# Designing a minibinder against an Aeromonas DUF4062 domain-containing protein

The starting design is a 90-residue, three-helix minibinder with no reliably placed position on its target, a DUF4062 domain-containing protein from Aeromonas. All structures and binding effects described here are computed predictions, not measurements.

Target sequence: MAIPKVFVSSTCYDLQEERSQLEKFIYNYGFQPILSEYSGVYYDVDAHTHDSCINEVAHCDMFVLIISGRYGGKFKGGNGESITQAEYNKARELGLPIFTFVKADVFSAQHYYKENMLTHNEEFAIKIKYPAIEKQSDAPSIFSFIDIVHRAKTNNGIEKYQSFSDIEIHLKKQWAGMFFSFLQKRKEKNKTK

Starting binder: DDDDEDDEMDKRELRIVIGVLKTQARRLKEHASKKGGSKELQELAEEALKAINKLEKLFENGDDVDEDEEDELYELLIEVFDAVDEVLSQ

In silico complex, binder last:
Amino acid sequence: MAIPKVFVSSTCYDLQEERSQLEKFIYNYGFQPILSEYSGVYYDVDAHTHDSCINEVAHCDMFVLIISGRYGGKFKGGNGESITQAEYNKARELGLPIFTFVKADVFSAQHYYKENMLTHNEEFAIKIKYPAIEKQSDAPSIFSFIDIVHRAKTNNGIEKYQSFSDIEIHLKKQWAGMFFSFLQKRKEKNKTK
Amino acid sequence: DDDDEDDEMDKRELRIVIGVLKTQARRLKEHASKKGGSKELQELAEEALKAINKLEKLFENGDDVDEDEEDELYELLIEVFDAVDEVLSQ
Repeated sequence: MAIPKVFVSSTCYDLQEERSQLEKFIYNYGFQPILSEYSGVYYDVDAHTHDSCINEVAHCDMFVLIISGRYGGKFKGGNGESITQAEYNKARELGLPIFTFVKADVFSAQHYYKENMLTHNEEFAIKIKYPAIEKQSDAPSIFSFIDIVHRAKTNNGIEKYQSFSDIEIHLKKQWAGMFFSFLQKRKEKNKTK
Repeated sequence: DDDDEDDEMDKRELRIVIGVLKTQARRLKEHASKKGGSKELQELAEEALKAINKLEKLFENGDDVDEDEEDELYELLIEVFDAVDEVLSQ
């Protein structure tokens, strides 16, 4: 019987050590981690690589999204959509369980951006430097992506994180809650029958 | 939903639970086999792996997992998680 697969999509290129730790955590929990080859890269990719990344999501049972201070690499000739956002959109299309984490300083930066849009205007808010954002011109895209996740009809929970340990703690809680939900569904059906 | 799936764990949920139980049972068995290991933990790990093998065989044959087998799986999952939390993780 095949082990359940967890697709991990991240906007941070510097996850090398964190990738190894996250892989070990996911394996030790009982799943097979599938870390996106391209979601953390600095460079744009071609259409063939795009299709390959998207097709990998289709072979997974769960999706973990990690949003940091980068928007990520884009597809050459595309609509400016990052690889990470395209992977997320595929996970939504497939109806996968999605577990989303946003770096705490990025989450705070989005709040500040929205406040400046309300008190001034978008042109002003875009010109502000957001220390949490690596490439300042990407800030609106990152903040829009977070909004897209938050406004989704399902799987719209967002957990803030500062370290890998925070992600592990939250995933343990989320996955434990999933198992408890399975038990409760069975207990309730047995009672009503 | 008109299917009998609602009375039984659906195949995706069952696969996820079996995968987790299998991994945690193997970790517990490895711990229990070390110097100073617990016989009780070894027996729990072996019971869990035996239940997993039975369920995997049912899955491969296309057989349904009945209510008693699901109950056994969930009881073992809880016991194995509690044991692992006590000795291997936190």

Each variant is built on and compared with the reference, the best design up to that point. Edits always refer to the binder.

## 1. Positions 16 and 81

With p.Ile16Glu and p.Phe81Val, predicted affinity is diminished versus the reference. Helix 1 exchanges a hydrophobic side chain for a charge, and helix 3 loses an aromatic ring. Neither design docks convincingly, so contacts cannot explain the decline.

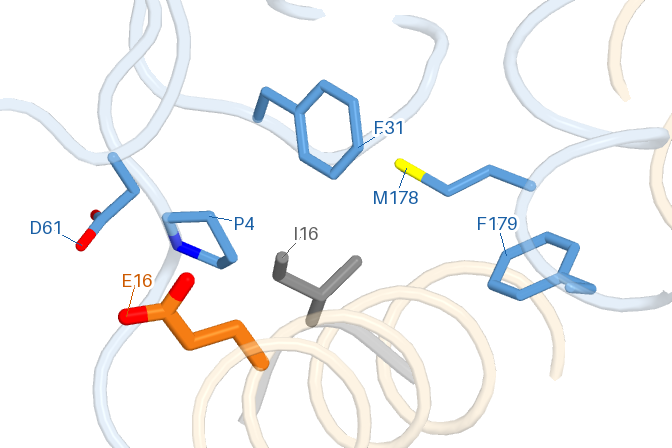
The p.Ile16Glu edit near target Phe31, Asp61 and Phe179, with the old side chain gray, the new one orange and target residues blue. The close-ups each come from a single predicted structure, whose polar contacts are dashed; the text counts only contacts that most of the models share.

## 2. Positions 12, 27 and 78

The predicted effect of p.Arg12Thr, p.Arg27Leu and p.Ile78Trp is that binding gets weaker. Helix 1 gives up positive charge and helix 3 gains bulk, but there is still no dependable pose to interpret.

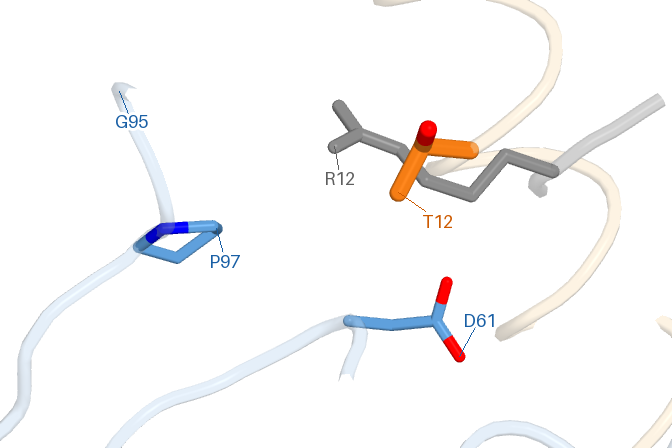
The p.Arg12Thr edit with target Asp61, Gly95 and Pro97.

## 3. Positions 15, 70 and 78

Consider p.Arg15Lys, p.Glu70Asp and p.Ile78Pro: predicted affinity is raised, and this variant becomes the reference. A credible pose appears. Binder Lys15 lies against target Met1 and Pro4 and forms a salt bridge with Asp61. On helix 3, Asp70 pairs with target Arg186, while Pro78 rests on target Phe180. Complementary charges on separate helices may fix the orientation, although no single edit can be credited.

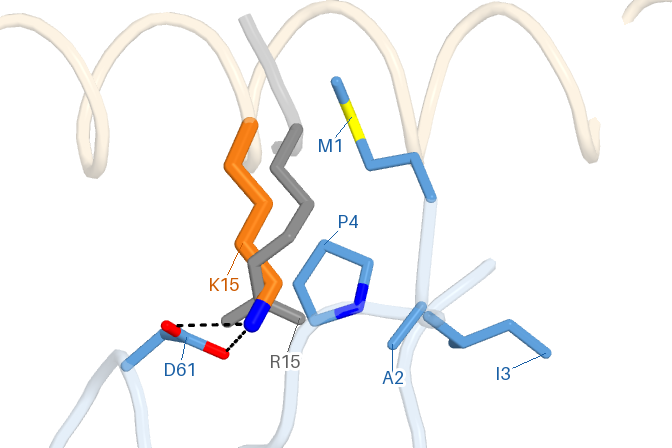
The p.Arg15Lys edit with target Met1, Pro4 and Asp61.

## 4. Positions 56 and 73

Under p.Glu56Leu and p.Leu73Ile, modelled affinity falls below that of the reference. On helix 2, Glu56 lies against target Met1, whereas leucine finds no lasting partner. Binder Lys15 and Phe59 also leave Met1. Since position 73 keeps its contact with target Leu183, the looser hold on the target's N-terminus is a plausible cause.

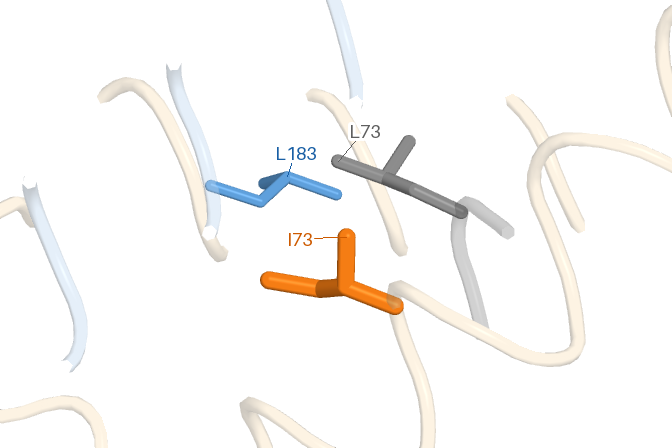
The p.Leu73Ile edit beside target Leu183, with the old binder laid onto the new pose.

## 5. Positions 22, 59 and 78

Binding is expected to weaken with p.Lys22Gly, p.Phe59Gln and p.Pro78Leu. Leucine meets target Phe180 as proline does, but polar Gln59 loses the ring's packing against target Met1. Gly22, replacing a lysine with no stable contact, only grazes Met1 and may destabilize helix 1.

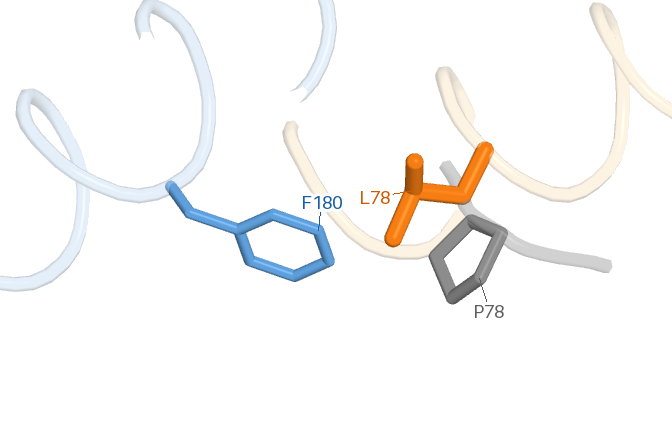
The p.Pro78Leu edit beside target Phe180.

## 6. Positions 81 and 89

Consider p.Phe81Met and p.Ser89Asn, which raise computed affinity and are carried forward. Flexible Met81 keeps the phenylalanine's contact with target Tyr29 but loses that with Phe179. Near the binder's C-terminus, Asn89 brushes target Lys172, where serine has no steady partner. These contacts do not readily explain the gain.

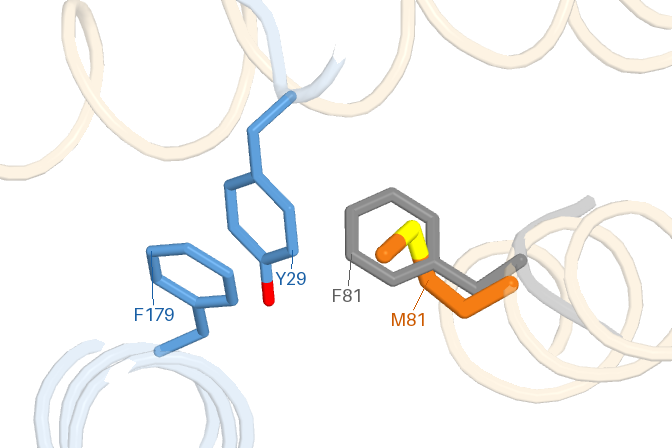
The p.Phe81Met edit with target Tyr29 and Phe179.

## 7. Positions 20, 67 and 78

With p.Val20Met, p.Glu67His and p.Pro78Met, predicted affinity is greatly diminished. Met20 touches the same target aromatics as valine (Tyr29, Phe31 and Phe179), Met78 stays on target Phe180, and His67 loses only a marginal contact with target Asn190. However, binder Ile16 moves from target Phe179 and Phe182 to Met178, suggesting that the longer residue 20 disturbs neighboring packing.

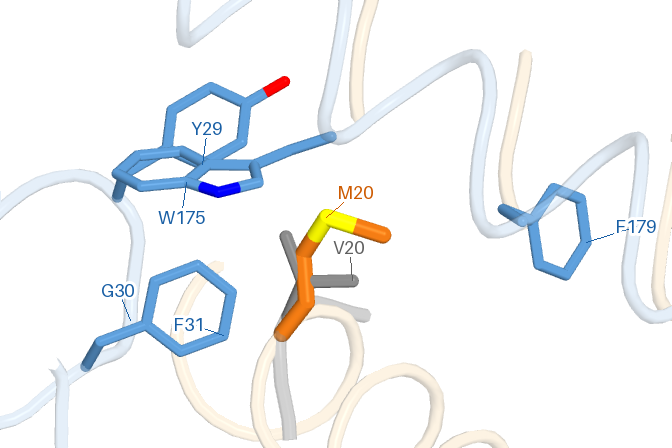
The p.Val20Met edit with target Tyr29, Phe31 and Phe179.

## 8. Positions 20, 74 and 87

The expected effect of p.Val20Ala, p.Tyr74Glu and p.Val87Ile is that binding gets much weaker. The shorter Ala20 no longer reaches target Tyr29. Glu74 trades the tyrosine's packing on target Leu183 for a salt bridge with Lys187, while position 87 stays off the interface. The new charge pair apparently cannot replace the lost nonpolar contact.

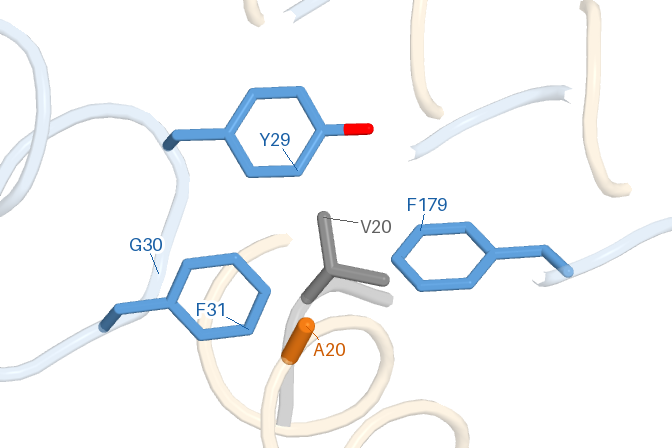
The p.Val20Ala edit with target Tyr29, Phe31 and Phe179.

## 9. Positions 14, 15 and 77

Consider p.Leu14Met, p.Lys15Ala and p.Leu77Phe: modelled affinity is sharply lowered, and the binder no longer docks reliably. In the reference, Leu14 lies against target Arg186, Leu77 against target Phe179, and Lys15 pairs with target Asp61. Alanine cannot form that salt bridge, though the other edits may also contribute.

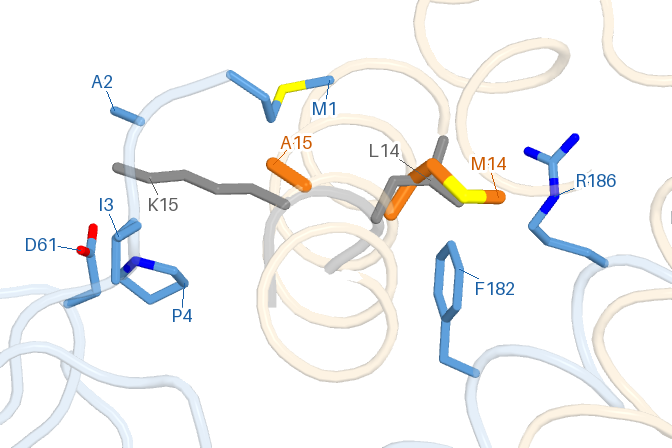
The p.Lys15Ala and p.Leu14Met edits with target Pro4, Asp61, Phe182 and Arg186.

## 10. Positions 13, 24 and 73

With p.Glu13Ile, p.Gln24Glu and p.Leu73Phe, predicted affinity improves, giving a new reference with a shifted pose. Ile13 gives up the glutamate's salt bridge to target Lys185 but extends its packing from Phe182 to Pro97 and Met178. Phe73 adds target Phe179 and Phe182 to the leucine's contact with Leu183. Glu24 packs against and hydrogen-bonds to target Tyr29, replacing the glutamine's bonds to the target backbone, and binder Val20 now meets target Trp175. Broader burial of hydrophobic surface plausibly underlies the gain.

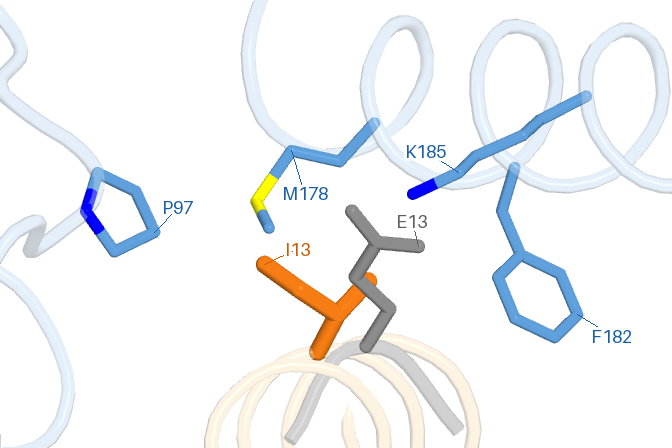
The p.Glu13Ile edit with target Pro97, Met178, Phe182 and Lys185.

## 11. Positions 15, 20 and 74

Binding is expected to become far weaker with p.Lys15Arg, p.Val20Ala and p.Tyr74Phe. No trustworthy pose remains. Alanine shortens the side chain that meets target Trp175, and phenylalanine lacks the hydroxyl for Tyr74's hydrogen bond to target Asn190. Arginine preserves the charge at position 15, but its broader tip may fit poorly beside target Asp61.

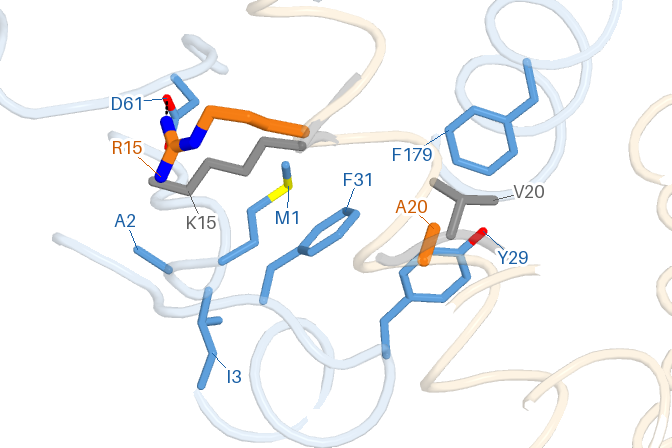
The p.Lys15Arg and p.Val20Ala edits with target Tyr29, Phe31, Asp61 and Phe179.

## 12. Positions 13, 20 and 21

Consider p.Ile13Glu, p.Val20Ala and p.Leu21Met, which lower computed affinity substantially. The pose shifts, and Glu13 regains target Lys185 at the expense of Pro97 and Met178. Ala20 leaves target Trp175 for Phe31 and Phe179, while Met21 loses the leucine's hold on target Phe179. Helix 1 thus appears less well seated on the hydrophobic surface.

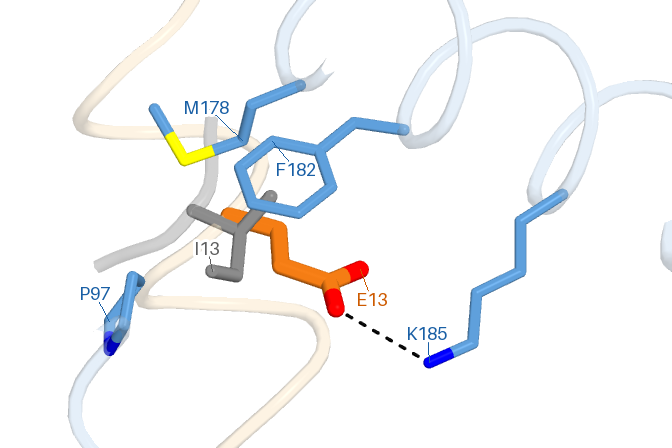
The p.Ile13Glu edit with target Pro97, Met178, Phe182 and Lys185.

## 13. Positions 2, 17 and 27

Under p.Asp2Glu, p.Val17Ala and p.Arg27Ser, predicted affinity is greatly diminished. Glu2 loses the aspartate's salt bridge with target Lys189. Ala17 keeps target Phe179 but, unlike valine, misses Phe182. Ser27 removes a positive charge close to target Lys172, yet any relief of repulsion seems outweighed by the losses.

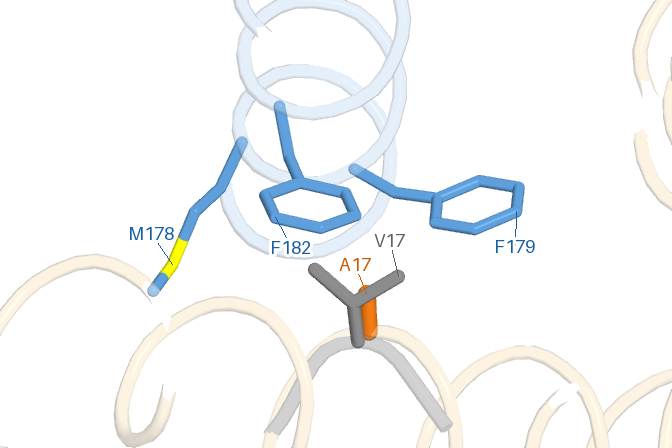
The p.Val17Ala edit with target Met178, Phe179 and Phe182.

## 14. Positions 13 and 20

The predicted effect of p.Ile13Glu and p.Val20Ala is that binding gets much weaker. In a shifted pose, Glu13 again exchanges target Pro97 and Met178 for Lys185. Ala20 leaves target Trp175 and only skims Tyr29 and Phe31. This pair therefore suffices for a large predicted loss without the p.Leu21Met of variant 12, although their individual shares remain unresolved.

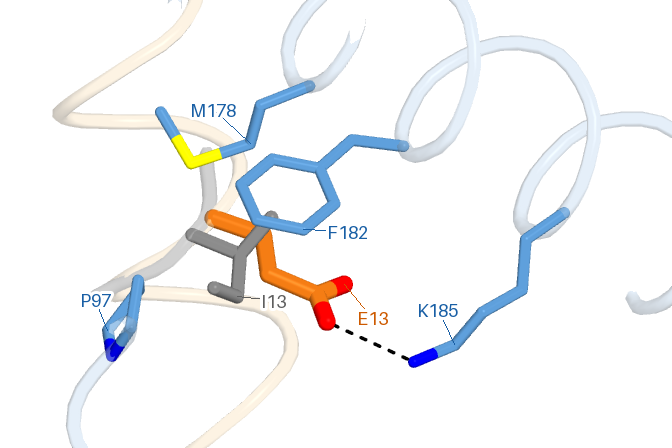
The p.Ile13Glu edit beside target Pro97, Met178, Phe182 and Lys185.

## 15. Positions 24, 74 and 78

Consider p.Glu24Gln, p.Tyr74Glu and p.Pro78Glu: modelled affinity is markedly lowered. The pose shifts, and Gln24 returns to the backbone of target Asn28 and Tyr29. Glu74 keeps target Leu183 and pairs with Lys187, but loses the tyrosine's bond to Asn190. Residue 78 moves from target Phe179 and Leu183 to Phe180. As in variants 8 and 11, replacing Tyr74 is a possible cause.

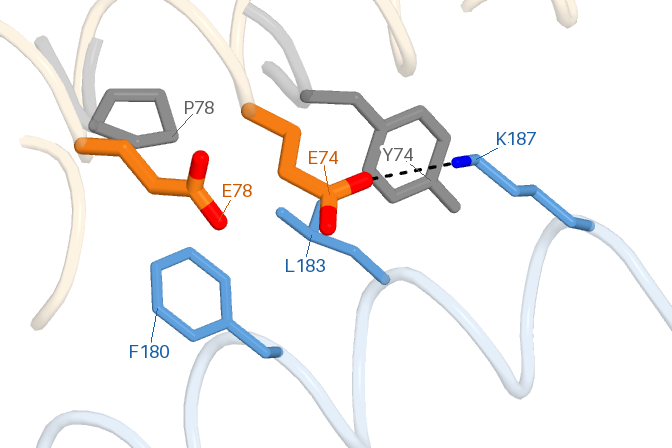
The p.Tyr74Glu and p.Pro78Glu edits with target Phe180, Leu183 and Lys187, the old binder laid onto the new pose.

## 16. Positions 9 and 78

With p.Met9Glu and p.Pro78Glu, predicted affinity improves, and both edits are kept. Glu9 loses only the methionine's faint contact with target Gly95. Glu78 preserves the proline's packing on target Phe179 and Leu183 and adds a salt bridge with Lys187. Binder Asp64 also pairs with target Arg186, although Phe73 leaves target Phe182. The contrast with variant 15 suggests that Glu78 is useful when Tyr74 and Glu24 remain in place.

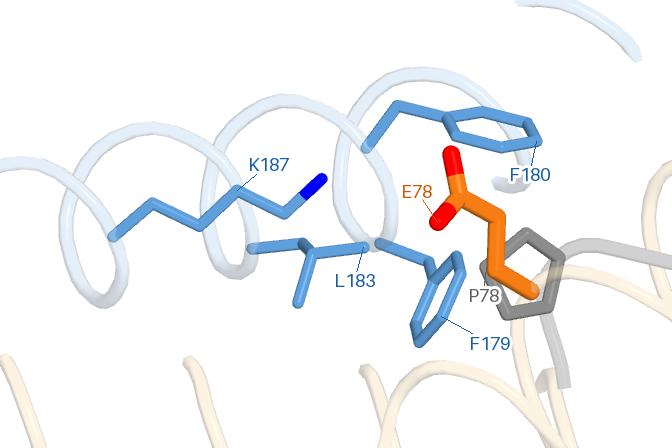
The p.Pro78Glu edit with target Phe179, Leu183 and Lys187.

## What the predictions favor

Variant 16 is the best design overall, with a confidently modelled interface and far stronger predicted binding than the start. Its net edits are p.Met9Glu, p.Glu13Ile, p.Arg15Lys, p.Gln24Glu, p.Glu70Asp, p.Leu73Phe, p.Ile78Glu, p.Phe81Met and p.Ser89Asn.

Final binder: DDDDEDDEEDKRILKIVIGVLKTEARRLKEHASKKGGSKELQELAEEALKAINKLEKLFENGDDVDEDEDDEFYELLEEVMDAVDEVLNQ

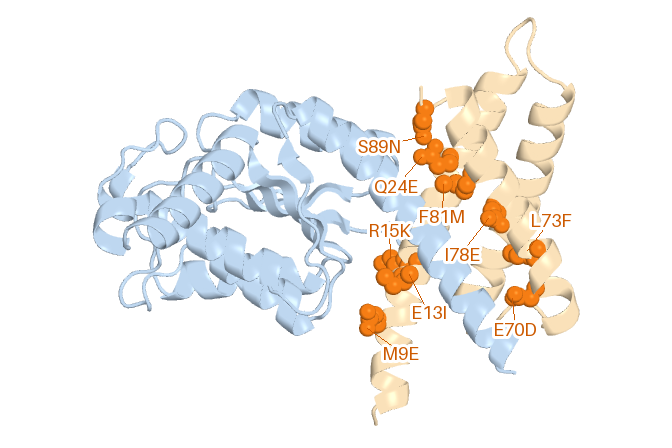
The final complex, with the target pale blue, the binder pale orange and side chains that differ from the start as orange spheres.

The predictions favor hydrophobic coverage of the target helix bearing Trp175, Met178, Phe179, Phe182 and Leu183. Binder helix 1 supplies aliphatic side chains through Ile13, Leu14, Ile16, Val17, Val20 and Leu21, while helix 3 adds Tyr74, Leu77 and Met81. On helix 2, Glu56, Phe59 and Glu60 gather around target Met1.

Around this core, the models favor matched polar groups on the binder: lysine at 15 for target Asp61, glutamate at 24 for target Tyr29, aspartates at 64 and 70 for target Arg186, and glutamate at 78 for target Lys187.

Because edits always come in groups, the cautions are inferences. The predictions argue against shrinking binder Val17 or Val20, lengthening Val20, replacing Lys15 or Tyr74, and loosening the hold on target Met1. Salt bridges appear most useful when they add to hydrophobic packing, as at binder position 78, and are best avoided where they displace it, as at position 13.